# Binding a ferredoxin surface where greasy patches sit beside charge and bare backbone

This site poses a mixed chemical problem. Oily side chains on helices and strands offer a binder somewhere to bury its own hydrophobic residues, but acidic side chains and loops with exposed backbone groups lie right beside them. A binder has to cover the first without leaving the second unsatisfied.

The target is an archaeal ferredoxin, one of a family of small electron carriers that hold iron-sulfur clusters with cysteines. The binder is a 77-residue helical minibinder. Everything below, structures and binding effects alike, is computed; none of it has been measured.

Target sequence: MTHKAIVVDQMRCNGCQICEIHCSRIKEGKVWLEASRIRIFPFYPGIDIAVVCQQCENAPCMDACPVDAFYRDKGTDAVLIDQEKCVGCRSCIKACPIGAIHLHPEGKKAIKCDLCGGDPECVKRCPENALEYRMTPFDAKKSPDEIAEDIKKKFMITG

Starting binder sequence: QSELEKEFKKIIKEFKKIAEKFPSRERKIYLLQLEVLKEFAGEEEVVKVLKRMLKRMPERLKFLIKKKKKKKKLKHN

Modelled complex:
């Protein structure tokens, strides 16, 4: 099974956060890193991990929502959150295996990537071309910690 | 604000110095990233991004060197 998502090449990402600047600007009308739907996290020296919702086929966030706020976009099949129904209970946040959902810093409702309606701004703006909007067979499984550890082990065996 | 602009100019100067230490491909990308960040020079959030990048760039260079060494060993084997 395959679905469209913003696929990250974690080896290319250099942690510049330009994706966060553009994502927050388009979603909130201002540069606001805390409100960005894609987020960059530092782990080991030289290793930054970009976290963005993988639009999972078997979405644990949707299963976890007690008020049925989650639905799929007709055009993109993106997993979306109805902000009017969302009560900010954090169930979806706890259910996401990669931490791709968080609370809006002011509104206290759950926010995540919605693919920008099929034209993701972060993909267009990444100078490293670390982001690609394409078909993928994979749902979210590995946490950012696990991804960072895998990279560390691959390139830091001798030291 | 004038204080924010002074800080931004200072950080940009240091950023360019560190970027010059990188291989040509990575250097060009960092300079493009800097030009993007300059478009938002009046934003306190952007200064945070620049400071974070500046702090992490030396370690990124070390990582790239290790990655390059590992790639050479694999080709040799």

Two binder helices do the work. On helix 2, V36 and L37 lie against the target's I18, and F40 covers the target's I21, H22, R25 and V31. On helix 3, V49 meets the target's Q17, I21 and L33, R52 and R56 form salt bridges with the target's D48, and F63 reaches the target's I47, I151 and F155.

Each trial makes one replacement in the parent sequence, meaning the best design so far. A replacement is carried forward only if it is predicted to improve on that parent.

## Along helix 3, from its start to its far end

Trial 1 is E45Q. E45 sits near the start of helix 3, where it lies against the target's V31 and L33. Set against the parent sequence, the E45Q variant is predicted to be about indistinguishable in binding. Q45 makes only slight contact with the target's V31, W32, L33 and E34. The replacement removes a negative charge close to the target's own E34, which may offset the thinner contact.

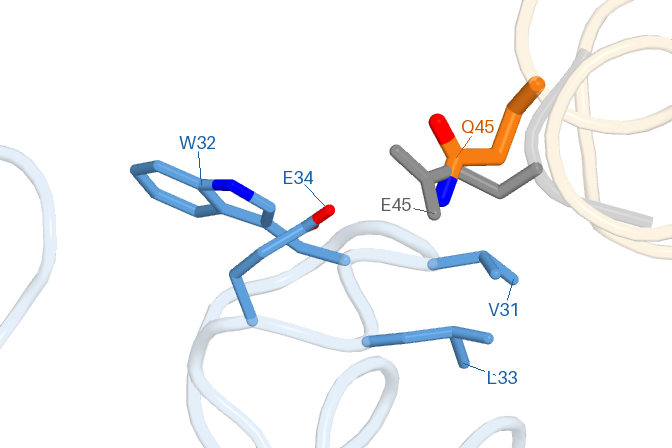
Close-up of E45Q, with the old side chain in gray, the new one in orange and the target's V31, W32, L33 and E34 in blue. These views use one predicted model apiece and draw its polar contacts as dashes; the description keeps to bonds found in a majority of the models.

Trial 2 is K70V, at the far end of helix 3. K70 hydrogen-bonds to the backbone of the target's K154 and lies along the target's F155 and I157. The complex with the K70V variant is predicted to bind about as tightly as the parent sequence. V70 keeps only the contact with F155. Hydrophobic contact with that ring probably makes up for the lost hydrogen bond.

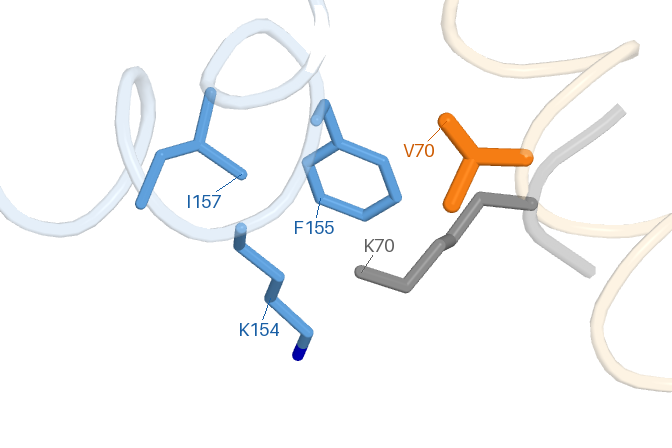
Close-up of K70V beside the target's K154, F155 and I157.

Trial 3 is R60L, in the second half of helix 3. R60 hydrogen-bonds to the backbone of the target's M11 and G46 and rests against N14 and G46. The outcome of R60L for engagement of the target is a predicted loss, so the parent sequence stands. L60 only grazes the target's P45 and G46, and the binder's Q33 trades its hydrogen bond with N14 for one to the backbone of C16. Leucine cannot replace arginine's polar contacts with the loops, which is the likely cause.

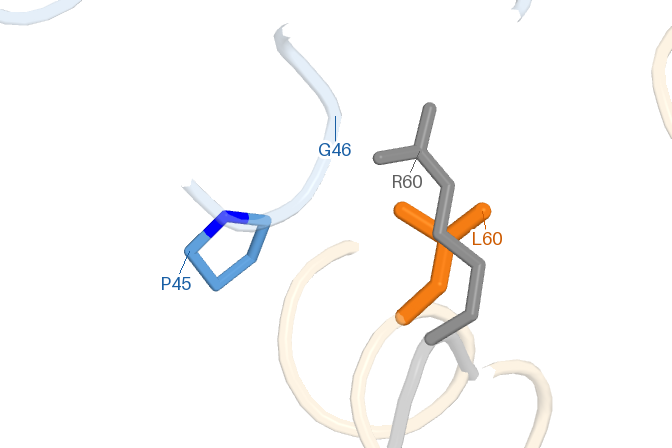
Close-up of R60L near the target's P45 and G46, with the old binder laid onto the new pose.

## Helix 2 at the P127 edge, and K67 near F155

Trial 4 is I29F. I29 is on helix 2, against the target's P127 and E128. The I29F variant is expected to keep roughly the affinity of the parent sequence. The larger F29 still touches P127 and E128 and adds the target's N14 and C16. The contacts don't explain why this extra reach brings no predicted gain.

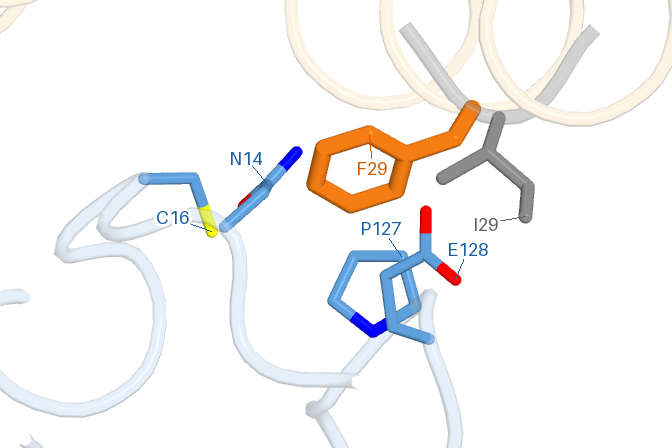
Close-up of I29F beside the target's N14, C16, P127 and E128.

Trial 5 is K67L, one helical turn before position 70. K67 rests against the target's M11 and F155. Measured against the parent sequence in the same calculation, the K67L variant is predicted to be about equal. L67 holds on to F155 and gives up M11. Lysine's long carbon chain can already make greasy contact, so leucine may have little to add.

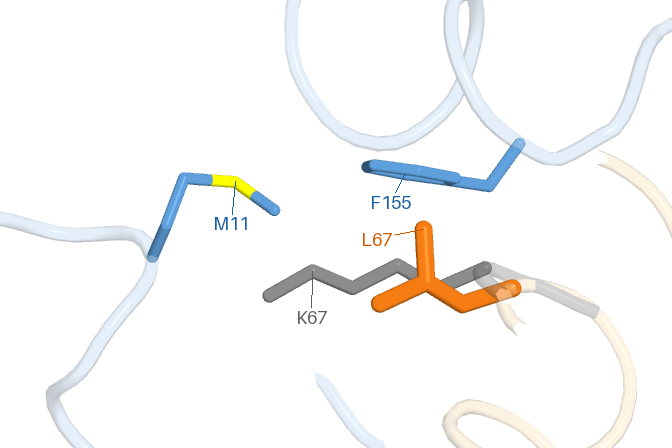
Close-up of K67L beside the target's M11 and F155.

## Helix 3 over the P42 to D48 strand

Trial 6 is R56I. R56, mid-helix 3, has a dense set of contacts: a salt bridge with the target's D48, hydrogen bonds to the backbone of Y44 and I47, and packing against P42 and D48. The complex with the R56I variant is predicted to bind less tightly than the parent sequence. I56 has no lasting contact with the target, and the binder's F63 also loses I151. An uncharged isoleucine cannot pair with D48, which probably accounts for much of the loss.

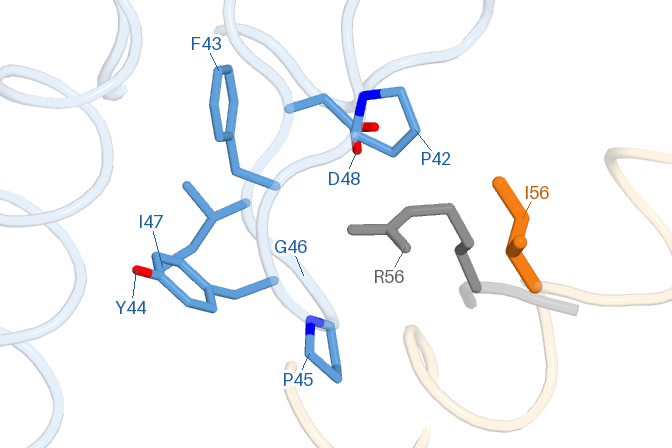
Close-up of R56I beside the target's P42, F43, Y44, P45, G46, I47 and D48.

Trial 7 returns to position 70 with K70L, again replacing the lysine that bonds to the backbone of the target's K154 and lies along F155 and I157. The outcome of K70L for engagement of the target is a predicted loss. L70 makes only slight contact with K154 and F155, and elsewhere the binder's R56 loses P42. Leucine gives up the lysine's hydrogen bond, but so does valine in trial 2, and the contacts don't settle why leucine fares worse.

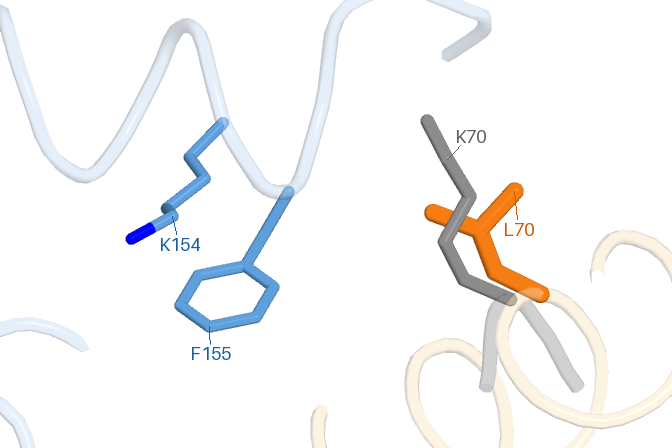
Close-up of K70L near the target's K154 and F155, with the old binder laid onto the new pose.

Trial 8 is R56W, made at the same arginine that engages D48, P42 and the backbone of Y44 and I47. The R56W variant is expected to lose affinity for the target. W56 settles against P45 alone, while the binder's V49 loses the target's Q17 and I21. Tryptophan is large and aromatic but has no positive charge to offer D48, the likely weakness here.

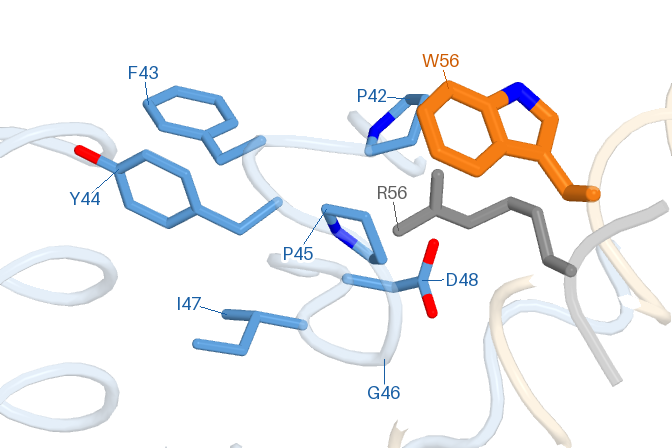
Close-up of R56W beside the target's P42, F43, Y44, P45, G46, I47 and D48.

Trial 9 is R56M, which puts a flexible, uncharged chain in place of that arginine and its salt bridge, hydrogen bonds and P42 contact. Against the parent sequence, the R56M variant is predicted to be inferior. M56 only brushes the target's G15 and D48. The binder's E43 gains a salt bridge with the target's R25, but Q33 loses its hydrogen bond to N14. Once again the missing charge is a plausible reason.

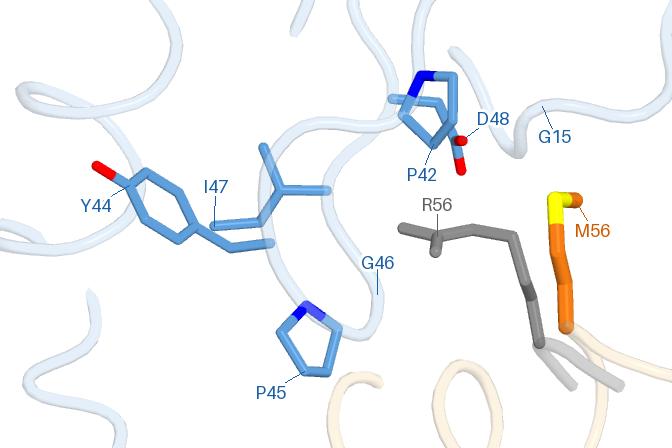
Close-up of R56M beside the target's G15, P42, Y44, P45, G46, I47 and D48.

Trial 10 is R56K, which keeps the positive charge at the position facing D48, P42 and the backbone of Y44 and I47. The complex with the R56K variant is predicted to bind less tightly than the parent sequence. K56 does keep the salt bridge with D48 and hydrogen-bonds to the backbone of G15. The binder's R52, however, loses its own links to those same two residues. Charge alone therefore seems insufficient; lysine may partly duplicate what R52 was already doing.

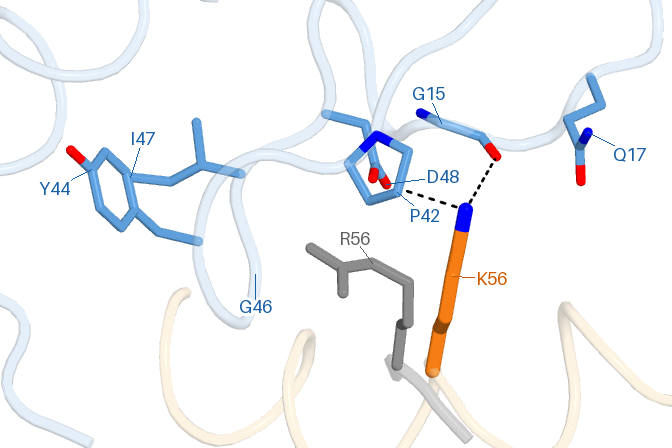
Close-up of R56K beside the target's G15, Q17, P42, Y44, G46, I47 and D48.

Trial 11 is E59V. E59 lies on helix 3 between R56 and R60 and rests against the target's P45. The outcome of E59V for engagement of the target is a predicted loss. V59 still touches P45, but R56 loses P42, R60 loses G46 and F63 loses I151. Removing a negative charge beside two binder arginines may leave them less well held, though that is only an inference.

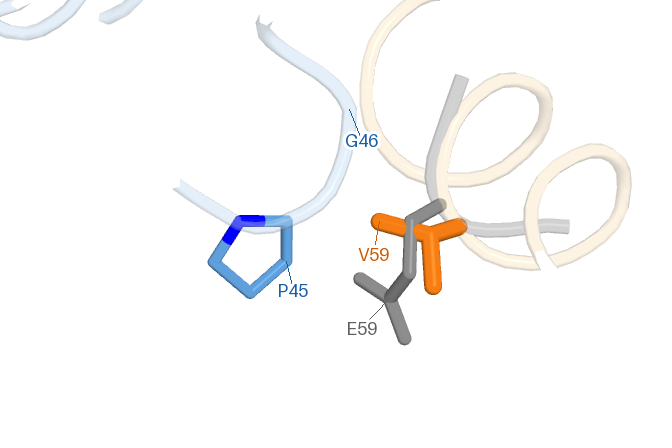
Close-up of E59V beside the target's P45 and G46.

## The F155 end and the middle of helix 3

Trial 12 is K70Y, a third replacement for the lysine that bonds to the backbone of K154 and lies along F155 and I157. The K70Y variant is expected to gain affinity for the target, and it becomes the new parent sequence. Y70 rests against K154 and F155. Elsewhere, the binder's V46 reaches V31 and R60 hydrogen-bonds to the backbone of C13. A broad aromatic side chain suits a neighbor like F155, which probably helps.

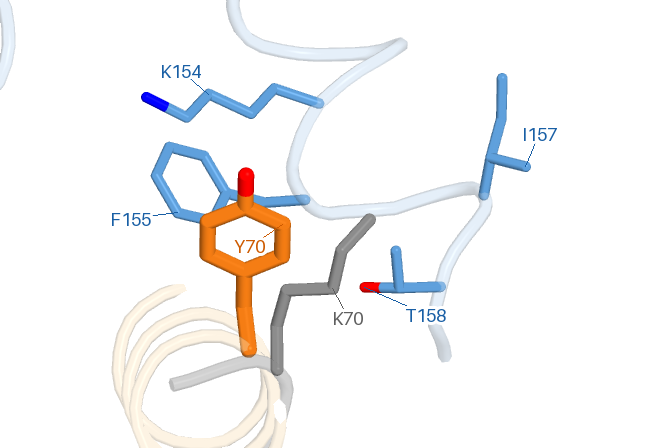
Close-up of K70Y beside the target's K154, F155, I157 and T158.

Trial 13 is V49M, made in the parent carrying K70Y. V49, in the first half of helix 3, sits against the target's Q17 and L33. Set beside that parent, the V49M variant is predicted to be far inferior. M49 keeps both contacts and adds I21, while the binder's E45 loses a hydrogen bond to the backbone of L33. The contacts hardly account for so large a drop; methionine's extra bulk may fit poorly here.

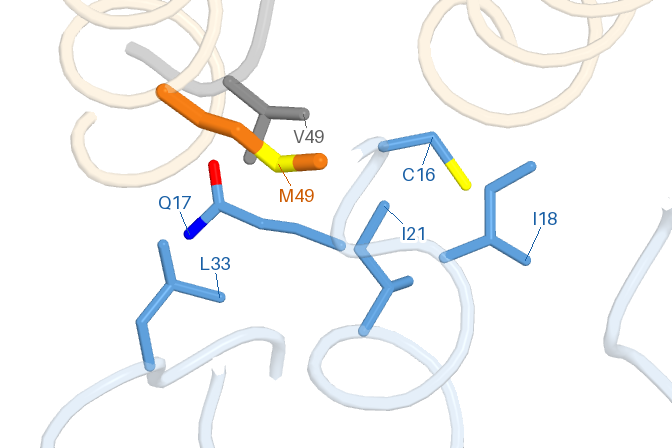
Close-up of V49M beside the target's C16, Q17, I18, I21 and L33.

## Around the N14 to Q17 loop

Trial 14 is I29V, a trimmed side chain at the helix 2 position that touches the target's P127 and E128. The complex with the I29V variant is predicted to bind about as tightly as the parent sequence, which remains the one with K70Y. V29 touches the same two residues. The two side chains are similar in size and greasiness, which fits the result.

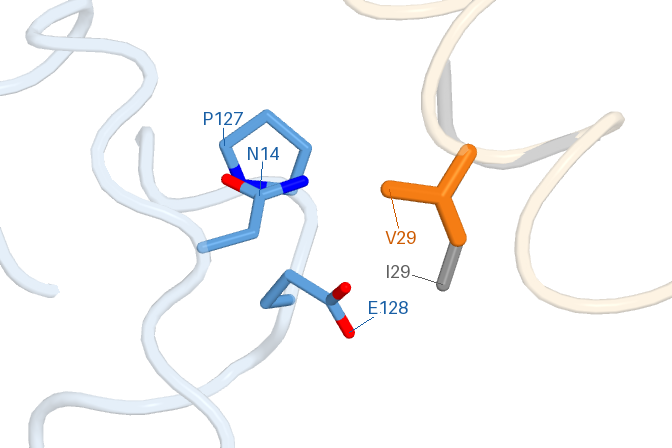
Close-up of I29V beside the target's N14, P127 and E128.

Trial 15 is M53Q. M53 is on helix 3, one turn after V49, and rests against the target's C16. The outcome of M53Q for engagement of the target is a predicted improvement, so the parent sequence now carries K70Y/M53Q. Q53 hydrogen-bonds to the backbone of G15 and C16 and touches Q17. The binder also shifts its pose: Y30 gains a hydrogen bond to the backbone of N14, while Q33 loses its contacts with N14 and P127. A polar side chain probably suits this exposed backbone better than methionine, though the shift clouds the cause.

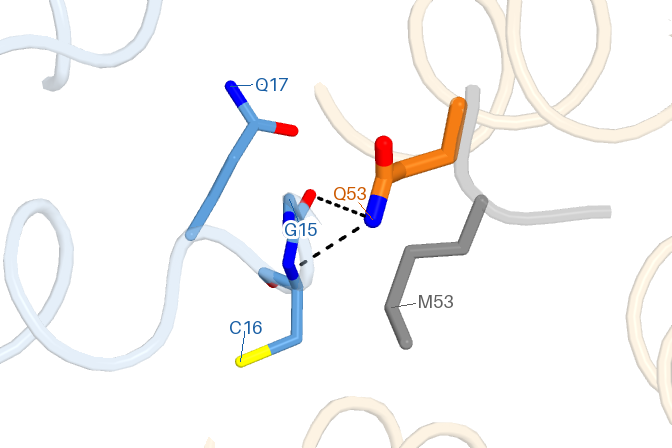
Close-up of M53Q beside the target's G15, C16 and Q17.

Trial 16 is R60A. In the new parent, R60 forms a salt bridge with the target's D48, hydrogen-bonds to the backbone of G15 and rests against that glycine. The R60A variant is expected to lose affinity for the target. A60 just grazes G46. R56 picks up a salt bridge with D48, but Y30 loses its bond to the backbone of N14 and R52 its salt bridge with E34. Alanine is too short and too plain to do the arginine's work, the likely reason for the loss.

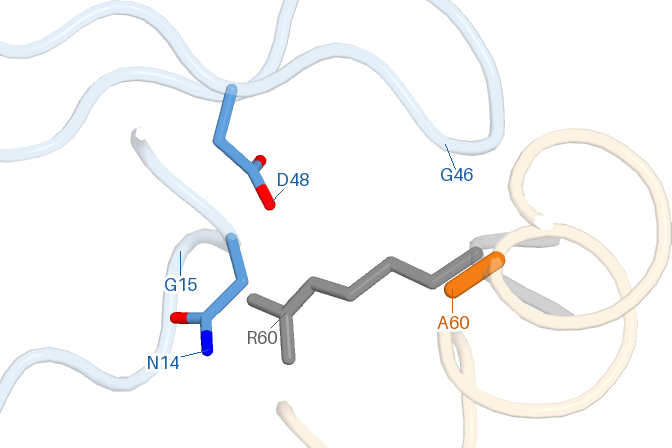
Close-up of R60A beside the target's N14, G15, G46 and D48.

Trial 17 is I29S. In this parent, I29 touches the target's C16, P127 and E128. Compared with the parent sequence, the I29S variant is predicted to be about indistinguishable. S29 drops C16, keeps the other two and hydrogen-bonds to E128, and the pose shifts again. A small polar contact may offset the lost greasy one.

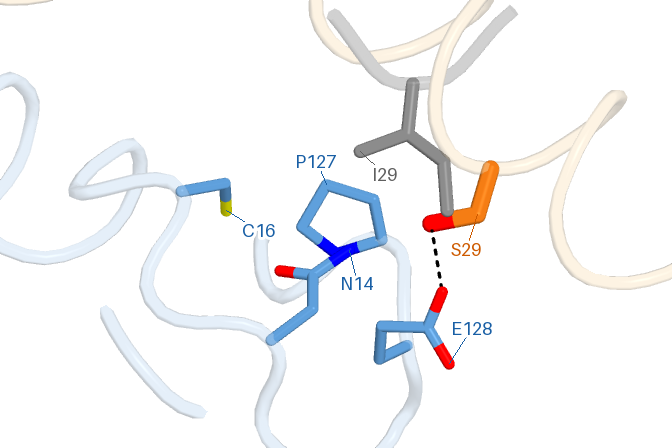
Close-up of I29S beside the target's N14, C16, P127 and E128.

Trial 18 is R60K, a like-charged replacement for the arginine that engages D48 and G15. The complex with the R60K variant is predicted to bind far less tightly than the parent sequence. K60 keeps the salt bridge with D48 and hydrogen-bonds to the backbone of N14, but its contacts with G15 go, and Y30 loses its own bond to N14. Keeping the charge is evidently not enough in the model, and the contacts don't fully explain the size of the drop.

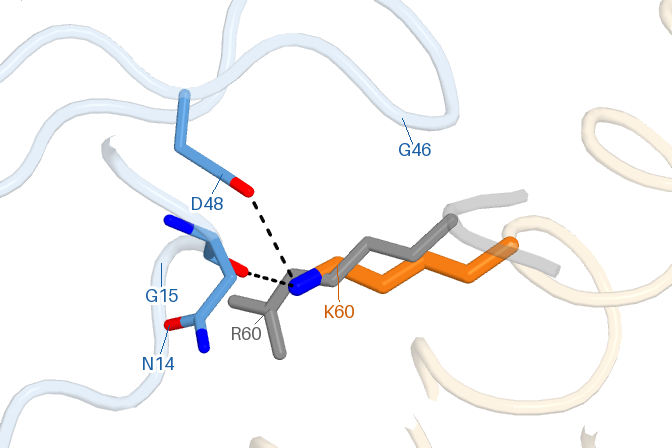
Close-up of R60K beside the target's N14, G15, G46 and D48.

## The best design

The best design is the starting sequence with K70Y/M53Q, predicted to bind far better than the start. Its modelled interface is confident, with R60 paired to the target's D48, and K48 and R52 both paired to E34.

Best binder sequence: QSELEKEFKKIIKEFKKIAEKFPSRERKIYLLQLEVLKEFAGEEEVVKVLKRQLKRMPERLKFLIKKKKYKKKLKHN

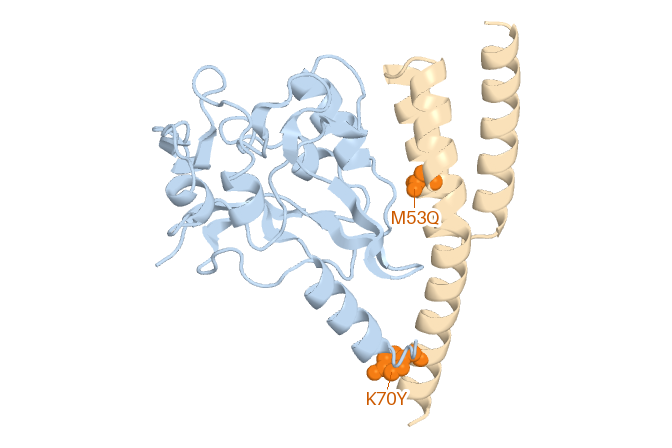
The whole final complex, with the target in pale blue, the binder in pale orange and the side chains that differ from the start as orange spheres.

## What this target wants from a binder

The predictions favor arginine at binder positions 56 and 60, facing the target's D48 and the nearby loops. Every replacement tried at either one is predicted to cost affinity, including lysine, so a positive charge alone is not a safe substitute. E59, between them, also looks worth keeping, though only valine tests it.

Near the target's F155, position 70 favors an aromatic: tyrosine is predicted to beat lysine, valine to match it and leucine to fall short, so greasiness alone is a poor guide. Facing the backbone of G15 and C16, position 53 favors a polar side chain that can hydrogen-bond, on the evidence of glutamine alone. Position 49 favors compact valine, and the bulkier methionine is best avoided.

Positions 29, 45 and 67 look forgiving. Phenylalanine, valine and serine all pass at 29, as do glutamine at 45 and leucine at 67, with little predicted change. The hydrophobic residues V36, L37, F40 and F63 cover much of the greasy surface, but no trial replaces them, so their importance is inferred from contacts alone.